# Editing a nanobody against a LytTR family protein

The target is a LytTR family DNA-binding domain-containing protein from Pygmaiobacter massiliensis: MGKQPIPVSHILYIESDKRLAVFHLIKEERERFSYYEKLSVLTAQLEPFGFLRIQKSFLVNMEHIVSLTPESVILSNSTALPISRQNSKMVLKIYATWKRAHKFT

The starting nanobody, numbered sequentially along its chain: EVQLQASGGGLVQAGGSLRLSCAASGRTFSIKAMAWFRQAPGKEREFVTAITLNPPIASYTDSVKGRFTISRDNAKNTVYLEMNSLKPEDTAVYYCATGDPNKGKSVTYASNLDYWGQGTQVTVSS

Every structure and binding outcome here is predicted by computer, not measured.

1. Does p.Lys32Asn + p.Ala33Ser raise, lower or preserve predicted binding? It raises it, and both edits are carried forward. Neither CDR1 position had a steady contact before. Now Ser33 rests against target Phe49 and Asn32 grazes target Gln45. The binder's Val107 also gains a backbone hydrogen bond to target Pro48.

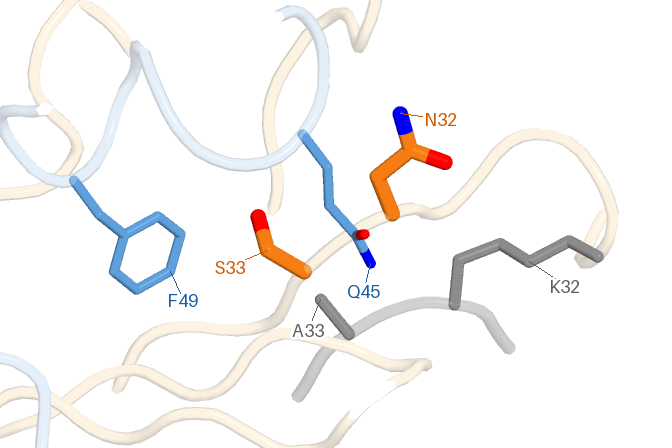
p.Lys32Asn and p.Ala33Ser by target Gln45 and Phe49, with old side chains gray, new ones orange and target residues blue. In every panel, a dashed line is a polar contact in that particular model; the description keeps to bonds found in a majority of the models.

2. Is complex formation favored or disfavored by p.Val107Thr + p.Tyr109Phe? Disfavored, in the prediction. In CDR3, Val107 lay against target Pro48 and Phe49 and hydrogen-bonded to the former, but the more polar Thr107 holds no steady contact. Phe109 takes over that surface, apparently without making up the loss.

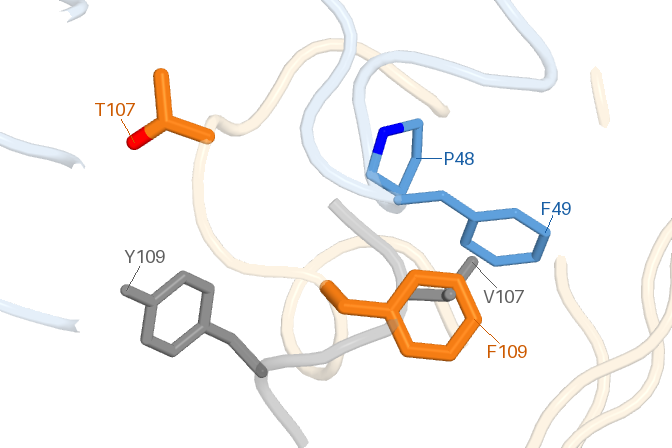
p.Val107Thr and p.Tyr109Phe by target Pro48 and Phe49, with the old binder laid onto the new pose.

3. Does p.Ile51Tyr + p.Ala58Tyr + p.Ser59His + p.Ser106Thr hurt or help? It hurts predicted binding badly, leaving no reliable pose. In CDR2, Ala58 had paired its backbone with target Ile6 and Val8, while Ile51 touched target Pro5 and Ser59 met target Val8 and Phe49. Three new rings may overcrowd this close-fitting stretch.

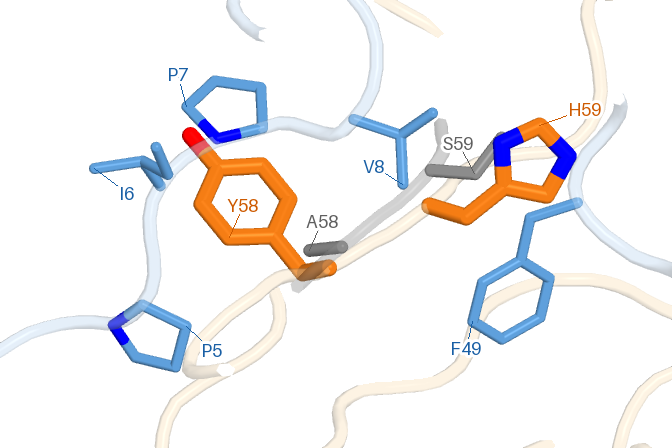
p.Ala58Tyr and p.Ser59His by target Pro5, Ile6, Val8 and Phe49.

4. With p.Pro55Leu + p.Gly104Lys, would the complex be more or less stable? It is predicted to be more stable, and both edits stay. Leu55 keeps proline's contacts with target Phe23 and Tyr35 but drops Met1, while Lys104 only brushes the target around Glu47. A flexible hydrophobic side chain may suit those aromatic rings, though the contacts don't clearly explain the gain.

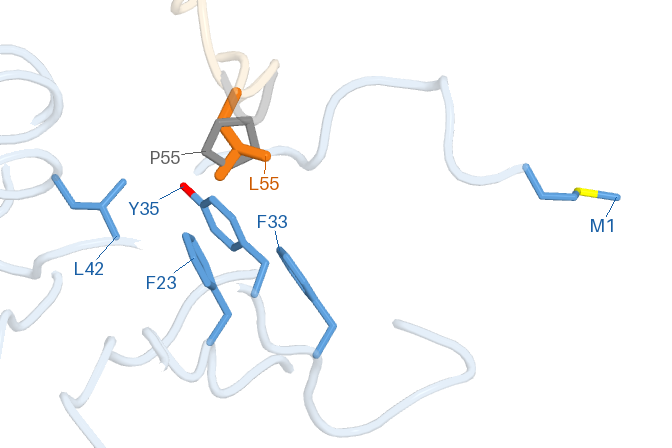
p.Pro55Leu by target Met1, Phe23 and Tyr35.

5. Should we expect p.Asn32Thr + p.Leu55Tyr to boost binding? No, expect about the same, so neither edit is kept. Thr32 sits more firmly on target Gln45. Tyr55 gives up target Phe23, reaches Leu42 and Gln45, and hydrogen-bonds to Glu37, which looks like an even trade.

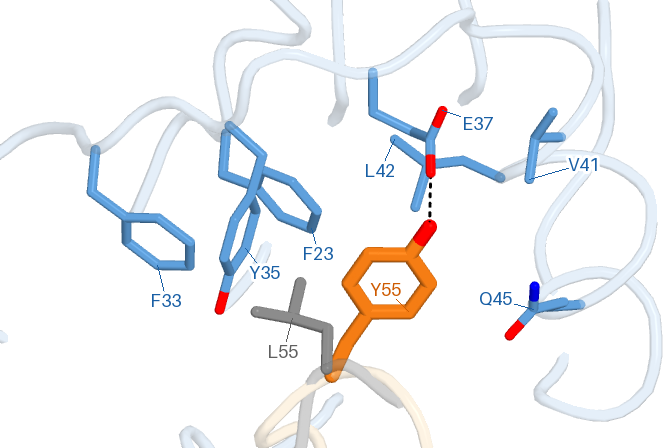
p.Leu55Tyr by target Phe23, Tyr35, Glu37, Leu42 and Gln45.

6. Does p.Ser33Asp + p.Asn54Ile + p.Leu55Phe + p.Tyr109Met bind better or worse than the best design so far? Far worse, by prediction, with no trustworthy pose. Ser33 had leaned on target Phe49, and a charged aspartate there is a plausible problem, but any of the four edits could contribute.

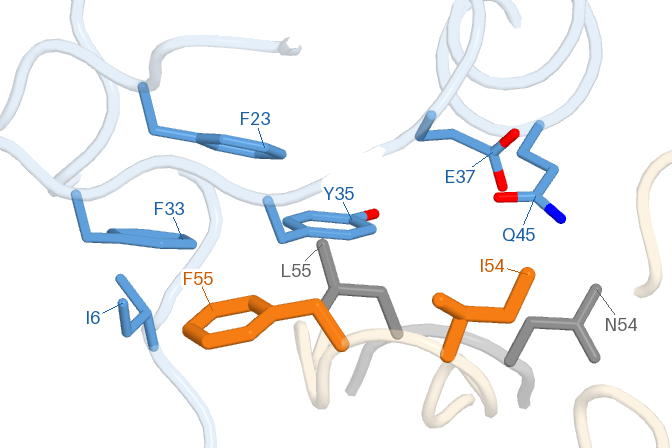
p.Asn54Ile and p.Leu55Phe by target Phe23, Tyr35 and Gln45.

7. Does p.Asn32Phe + p.Tyr109Phe raise, lower or preserve binding? It lowers predicted binding sharply. Phe32 only grazes target Gln45, as asparagine did. Residue 109, lacking its hydroxyl, moves from near target Ala101 and His102 onto Pro48. The pose shifts, and the binder's Val107 loses its backbone bond to that proline.

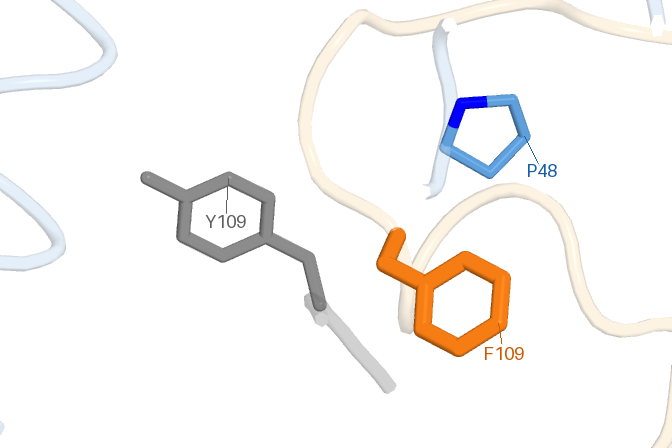
p.Tyr109Phe by target Pro48, with the old binder laid onto the new pose.

8. Does p.Leu55Ser + p.Tyr109Phe favor or disfavor the complex? The prediction strongly disfavors it and finds no dependable pose. Small, polar serine probably cannot cover target Phe23 and Tyr35 as leucine did, although Phe109 may share the blame.

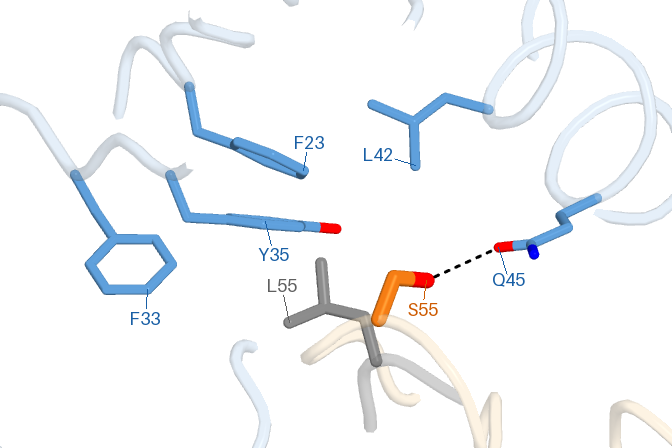
p.Leu55Ser by target Phe23 and Tyr35.

9. Will p.Asn32Gly + p.Ser33Asn + p.Ala50Leu + p.Ser106His help or hurt? It is predicted to hurt greatly, and the binder finds no convincing placement. Its Ser33 and Ala50 both sat against target Phe49, so enlarging them together may leave that ring too little room.

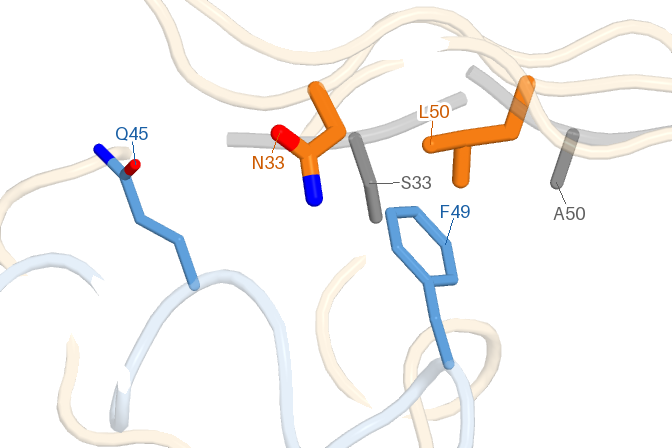
p.Ser33Asn and p.Ala50Leu by target Gln45 and Phe49.

10. If p.Ile51Val + p.Leu55Pro went in, would the complex be more or less stable? Less stable, as modelled. Val51 preserves the contact with target Pro5, whereas the restored Pro55 holds target Tyr35 but misses Phe23. This suggests that leucine's longer reach is useful.

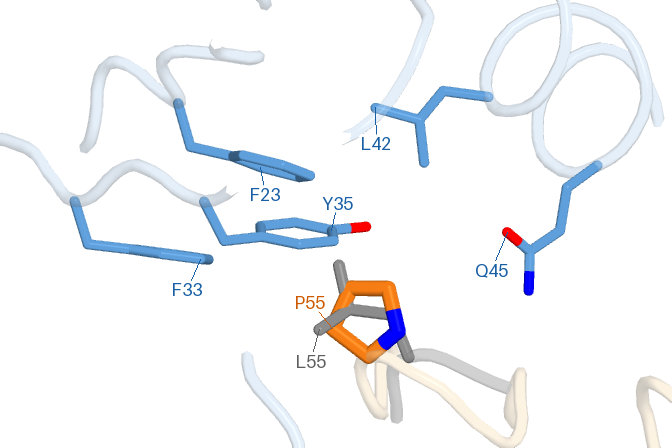
p.Leu55Pro by target Phe23 and Tyr35.

11. Is p.Ile57Leu + p.Ala58Ser likely to boost binding? No, expect a steep decline. Ser58 retains the backbone bonds to target Ile6 and Val8. Leu57 keeps target Ile11 and Leu46 but loses Val8 and Phe23, and the binder's Leu55 slides from target Phe23 toward Leu42. Branching farther from the backbone may fit position 57 poorly, though serine's effect is not separated.

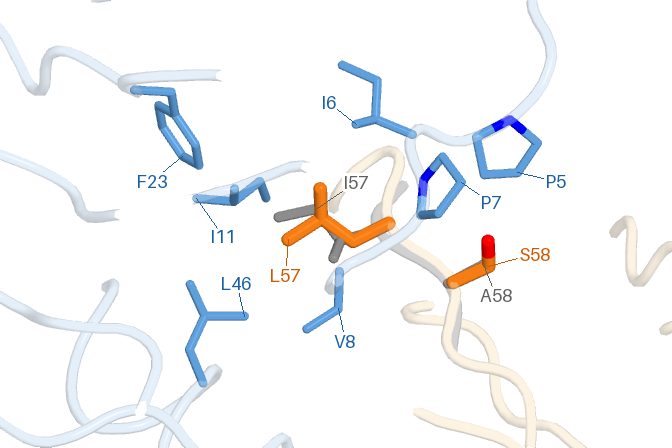
p.Ile57Leu and p.Ala58Ser by target Ile6, Val8, Ile11, Phe23 and Leu46.

12. Does p.Asn54Ser + p.Lys104Ile leave binding better or worse than in the best design so far? Worse, the model says. Ser54 gains a hydrogen bond to target Gln45, but Ile104 loses lysine's light touch on target Ala44 and the oppositely charged Glu47. The pose shifts, and the binder's Val107 lets go of target Pro48 and Phe49.

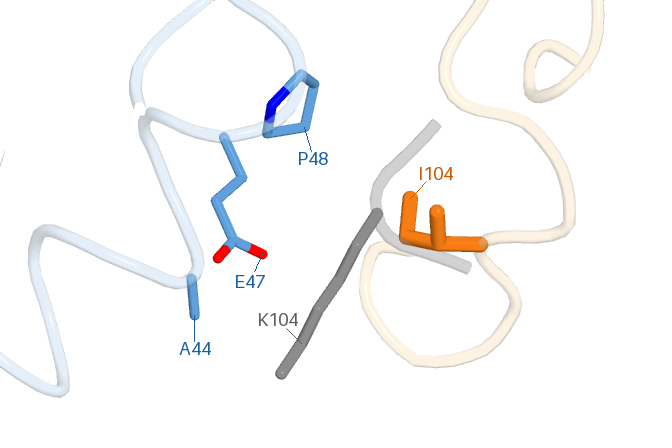
p.Lys104Ile by target Ala44, Glu47 and Pro48.

13. Does p.Thr52Val + p.Ile57Val + p.Gly99Gln + p.Lys105Asp raise, lower or preserve binding? It raises predicted binding, and all four edits are carried forward. Val52 offers target Phe49 a methyl in place of threonine's hydroxyl, plausibly a better match for the ring. The shorter Val57 retains only target Ile11, while the binder's Leu55 trades target Phe23 for Leu42 and Leu46. Gln99 and Asp105 merely skim target Pro48. No single edit can be credited.

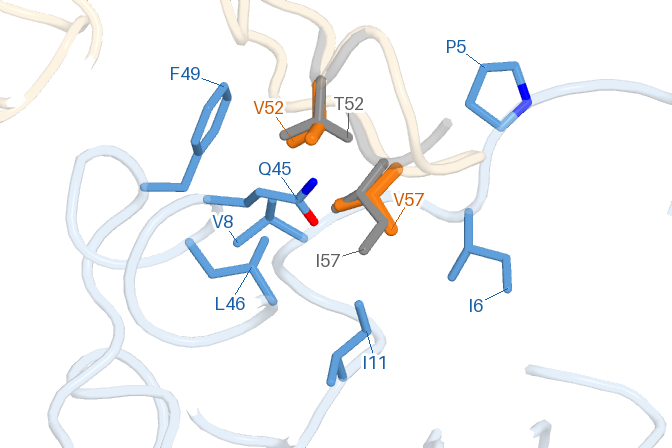
p.Thr52Val and p.Ile57Val by target Val8, Ile11, Leu46 and Phe49.

14. Is the complex favored or disfavored by p.Ile51Val + p.Leu55Tyr + p.Lys104Arg + p.Tyr109Phe? Heavily disfavored, in the model. In the best design so far, Lys104 lies against target Glu47 and Tyr109 hydrogen-bonds to the backbone of target Ala101. Arg104 makes no steady contact, and Phe109 lacks the hydroxyl for that bond. The pose shifts, with Phe109 replacing the binder's Val107 on target Pro48 and Phe49. Tyr55's bond to target Glu37 does not rescue the variant.

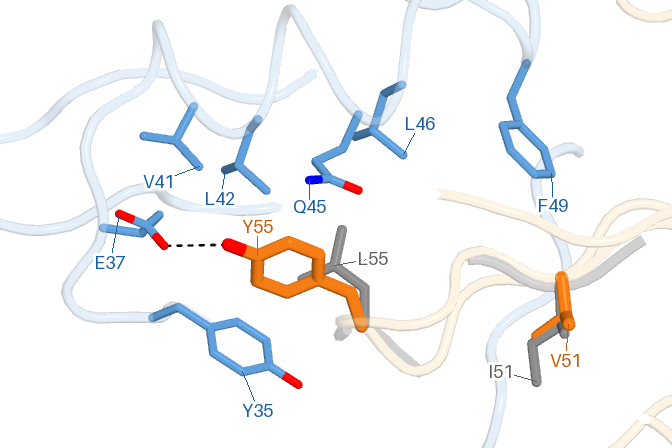
p.Ile51Val and p.Leu55Tyr by target Tyr35, Glu37, Leu42 and Phe49.

15. Does p.Ile51Arg + p.Leu55Tyr + p.Ser59Asn + p.Tyr109Trp hurt or help? It hurts predicted binding severely. Arg51 and Asn59 keep their predecessors' contacts, while Tyr55 bonds to target Glu37 but loses Gln45 and Leu46. Trp109 leaves target Ala101 and His102 for Pro48 and Phe49, where the binder's Val107 again loses its hold. That recurring exchange may be the main cost.

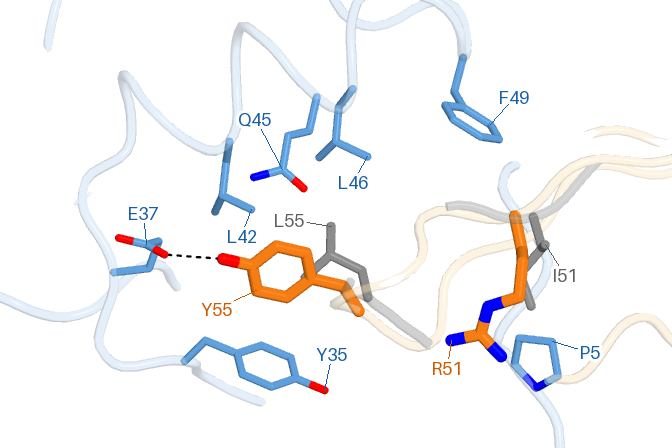
p.Ile51Arg and p.Leu55Tyr by target Pro5, Tyr35, Glu37 and Leu42.

16. Would p.Ser33Trp + p.Ala50Tyr make the complex more or less stable? Much less stable, by prediction, and no credible pose emerges. Both small residues touched target Phe49. Aromatic rings can stack well, but these two probably fill the space that the phenylalanine needs.

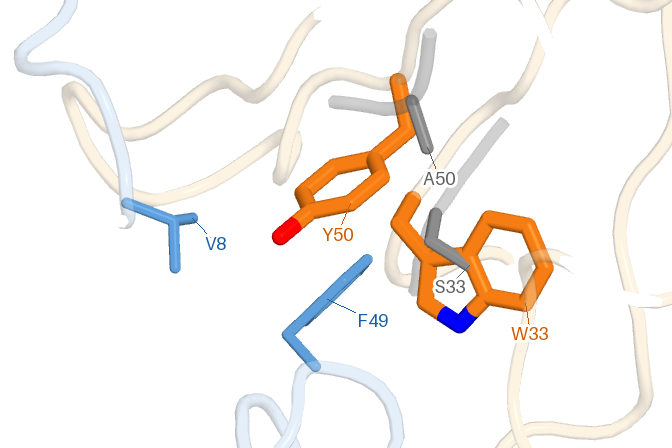
p.Ser33Trp and p.Ala50Tyr by target Val8 and Phe49.

17. Should we expect a boost from p.Ala50Ile + p.Val52Tyr + p.Lys104Val + p.Ser106Met? No, expect a large decline, with no reliable pose. Ala50 and Val52 both bordered target Phe49, so crowding is again a reasonable guess. Val104 also removes the positive charge beside target Glu47.

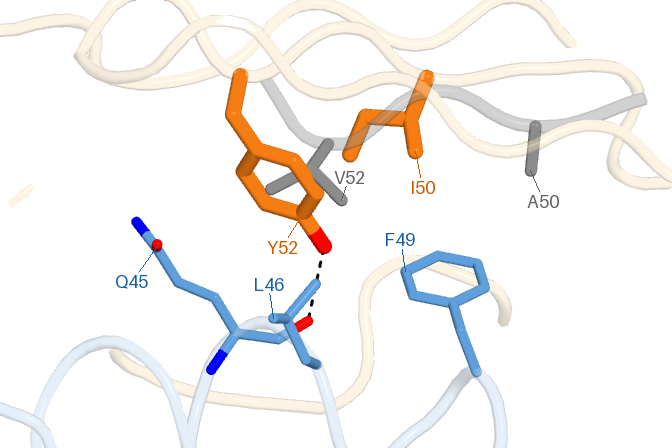
p.Ala50Ile and p.Val52Tyr by target Gln45, Leu46 and Phe49.

18. Does p.Val57Ile + p.Ser106Arg bind better or worse than the best design so far? It is predicted to bind far worse. Ile57 regains target Val8 and Phe23, and Arg106 drifts from serine's place near target Pro48 and His102 toward Glu47 and Ile94. The binder's Lys104 loses target Glu47, and its Val107 loses the bond to target Pro48. Since isoleucine served in earlier designs, arginine is the likelier culprit, though it is not tested alone.

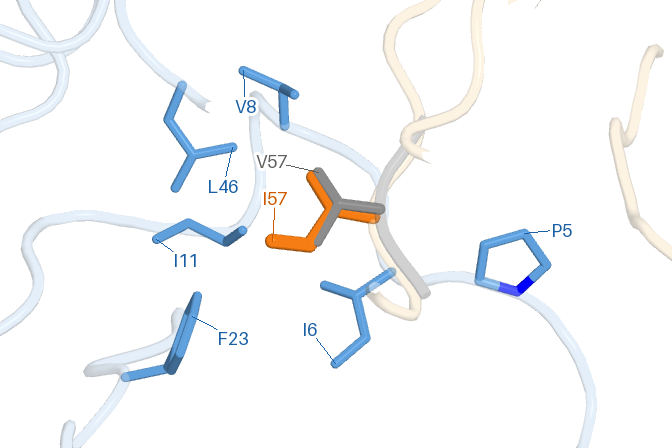
p.Val57Ile by target Val8, Ile11 and Phe23.

The best design overall is variant 13, which combines the edits of variants 1, 4 and 13 and is predicted to bind far better than the start: EVQLQASGGGLVQAGGSLRLSCAASGRTFSINSMAWFRQAPGKEREFVTAIVLNLPVASYTDSVKGRFTISRDNAKNTVYLEMNSLKPEDTAVYYCATQDPNKKDSVTYASNLDYWGQGTQVTVSS

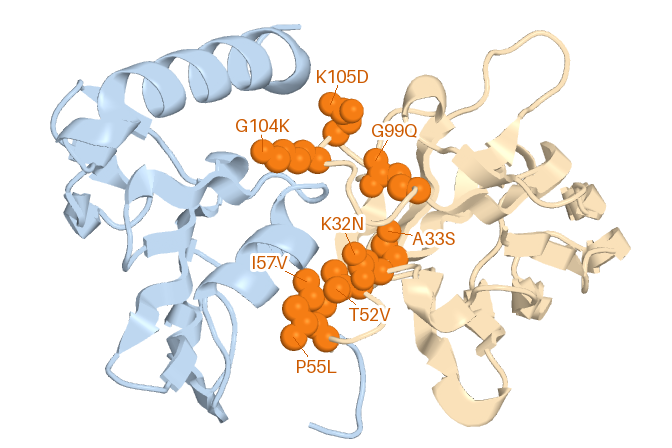
The final complex, with the target pale blue, the binder pale orange and side chains that differ from the start as orange spheres.

So what does this target want? The predictions favor compact binder side chains around target Phe49: Ser33, Ala50, Val52, Ser59 and Val107. They favor a CDR2 whose Pro56 and Ala58 pair their backbones with target Ile6 and, for Ala58, Val8. Alongside, a branched hydrophobic Val57 meets target Ile11, and Leu55 covers target Tyr35, Leu42, Gln45 and Leu46.

In CDR3, they favor Lys104 beside target Glu47, Val107's backbone bond to target Pro48, and a tyrosine at 109 whose hydroxyl can reach target Ala101. The things to avoid are bulk at binder positions 33, 50, 52 and 58, replacing Tyr109 or Ser106, and new contacts gained at the expense of Val107's hold. Because every edit came with others, these preferences are inferred from combinations.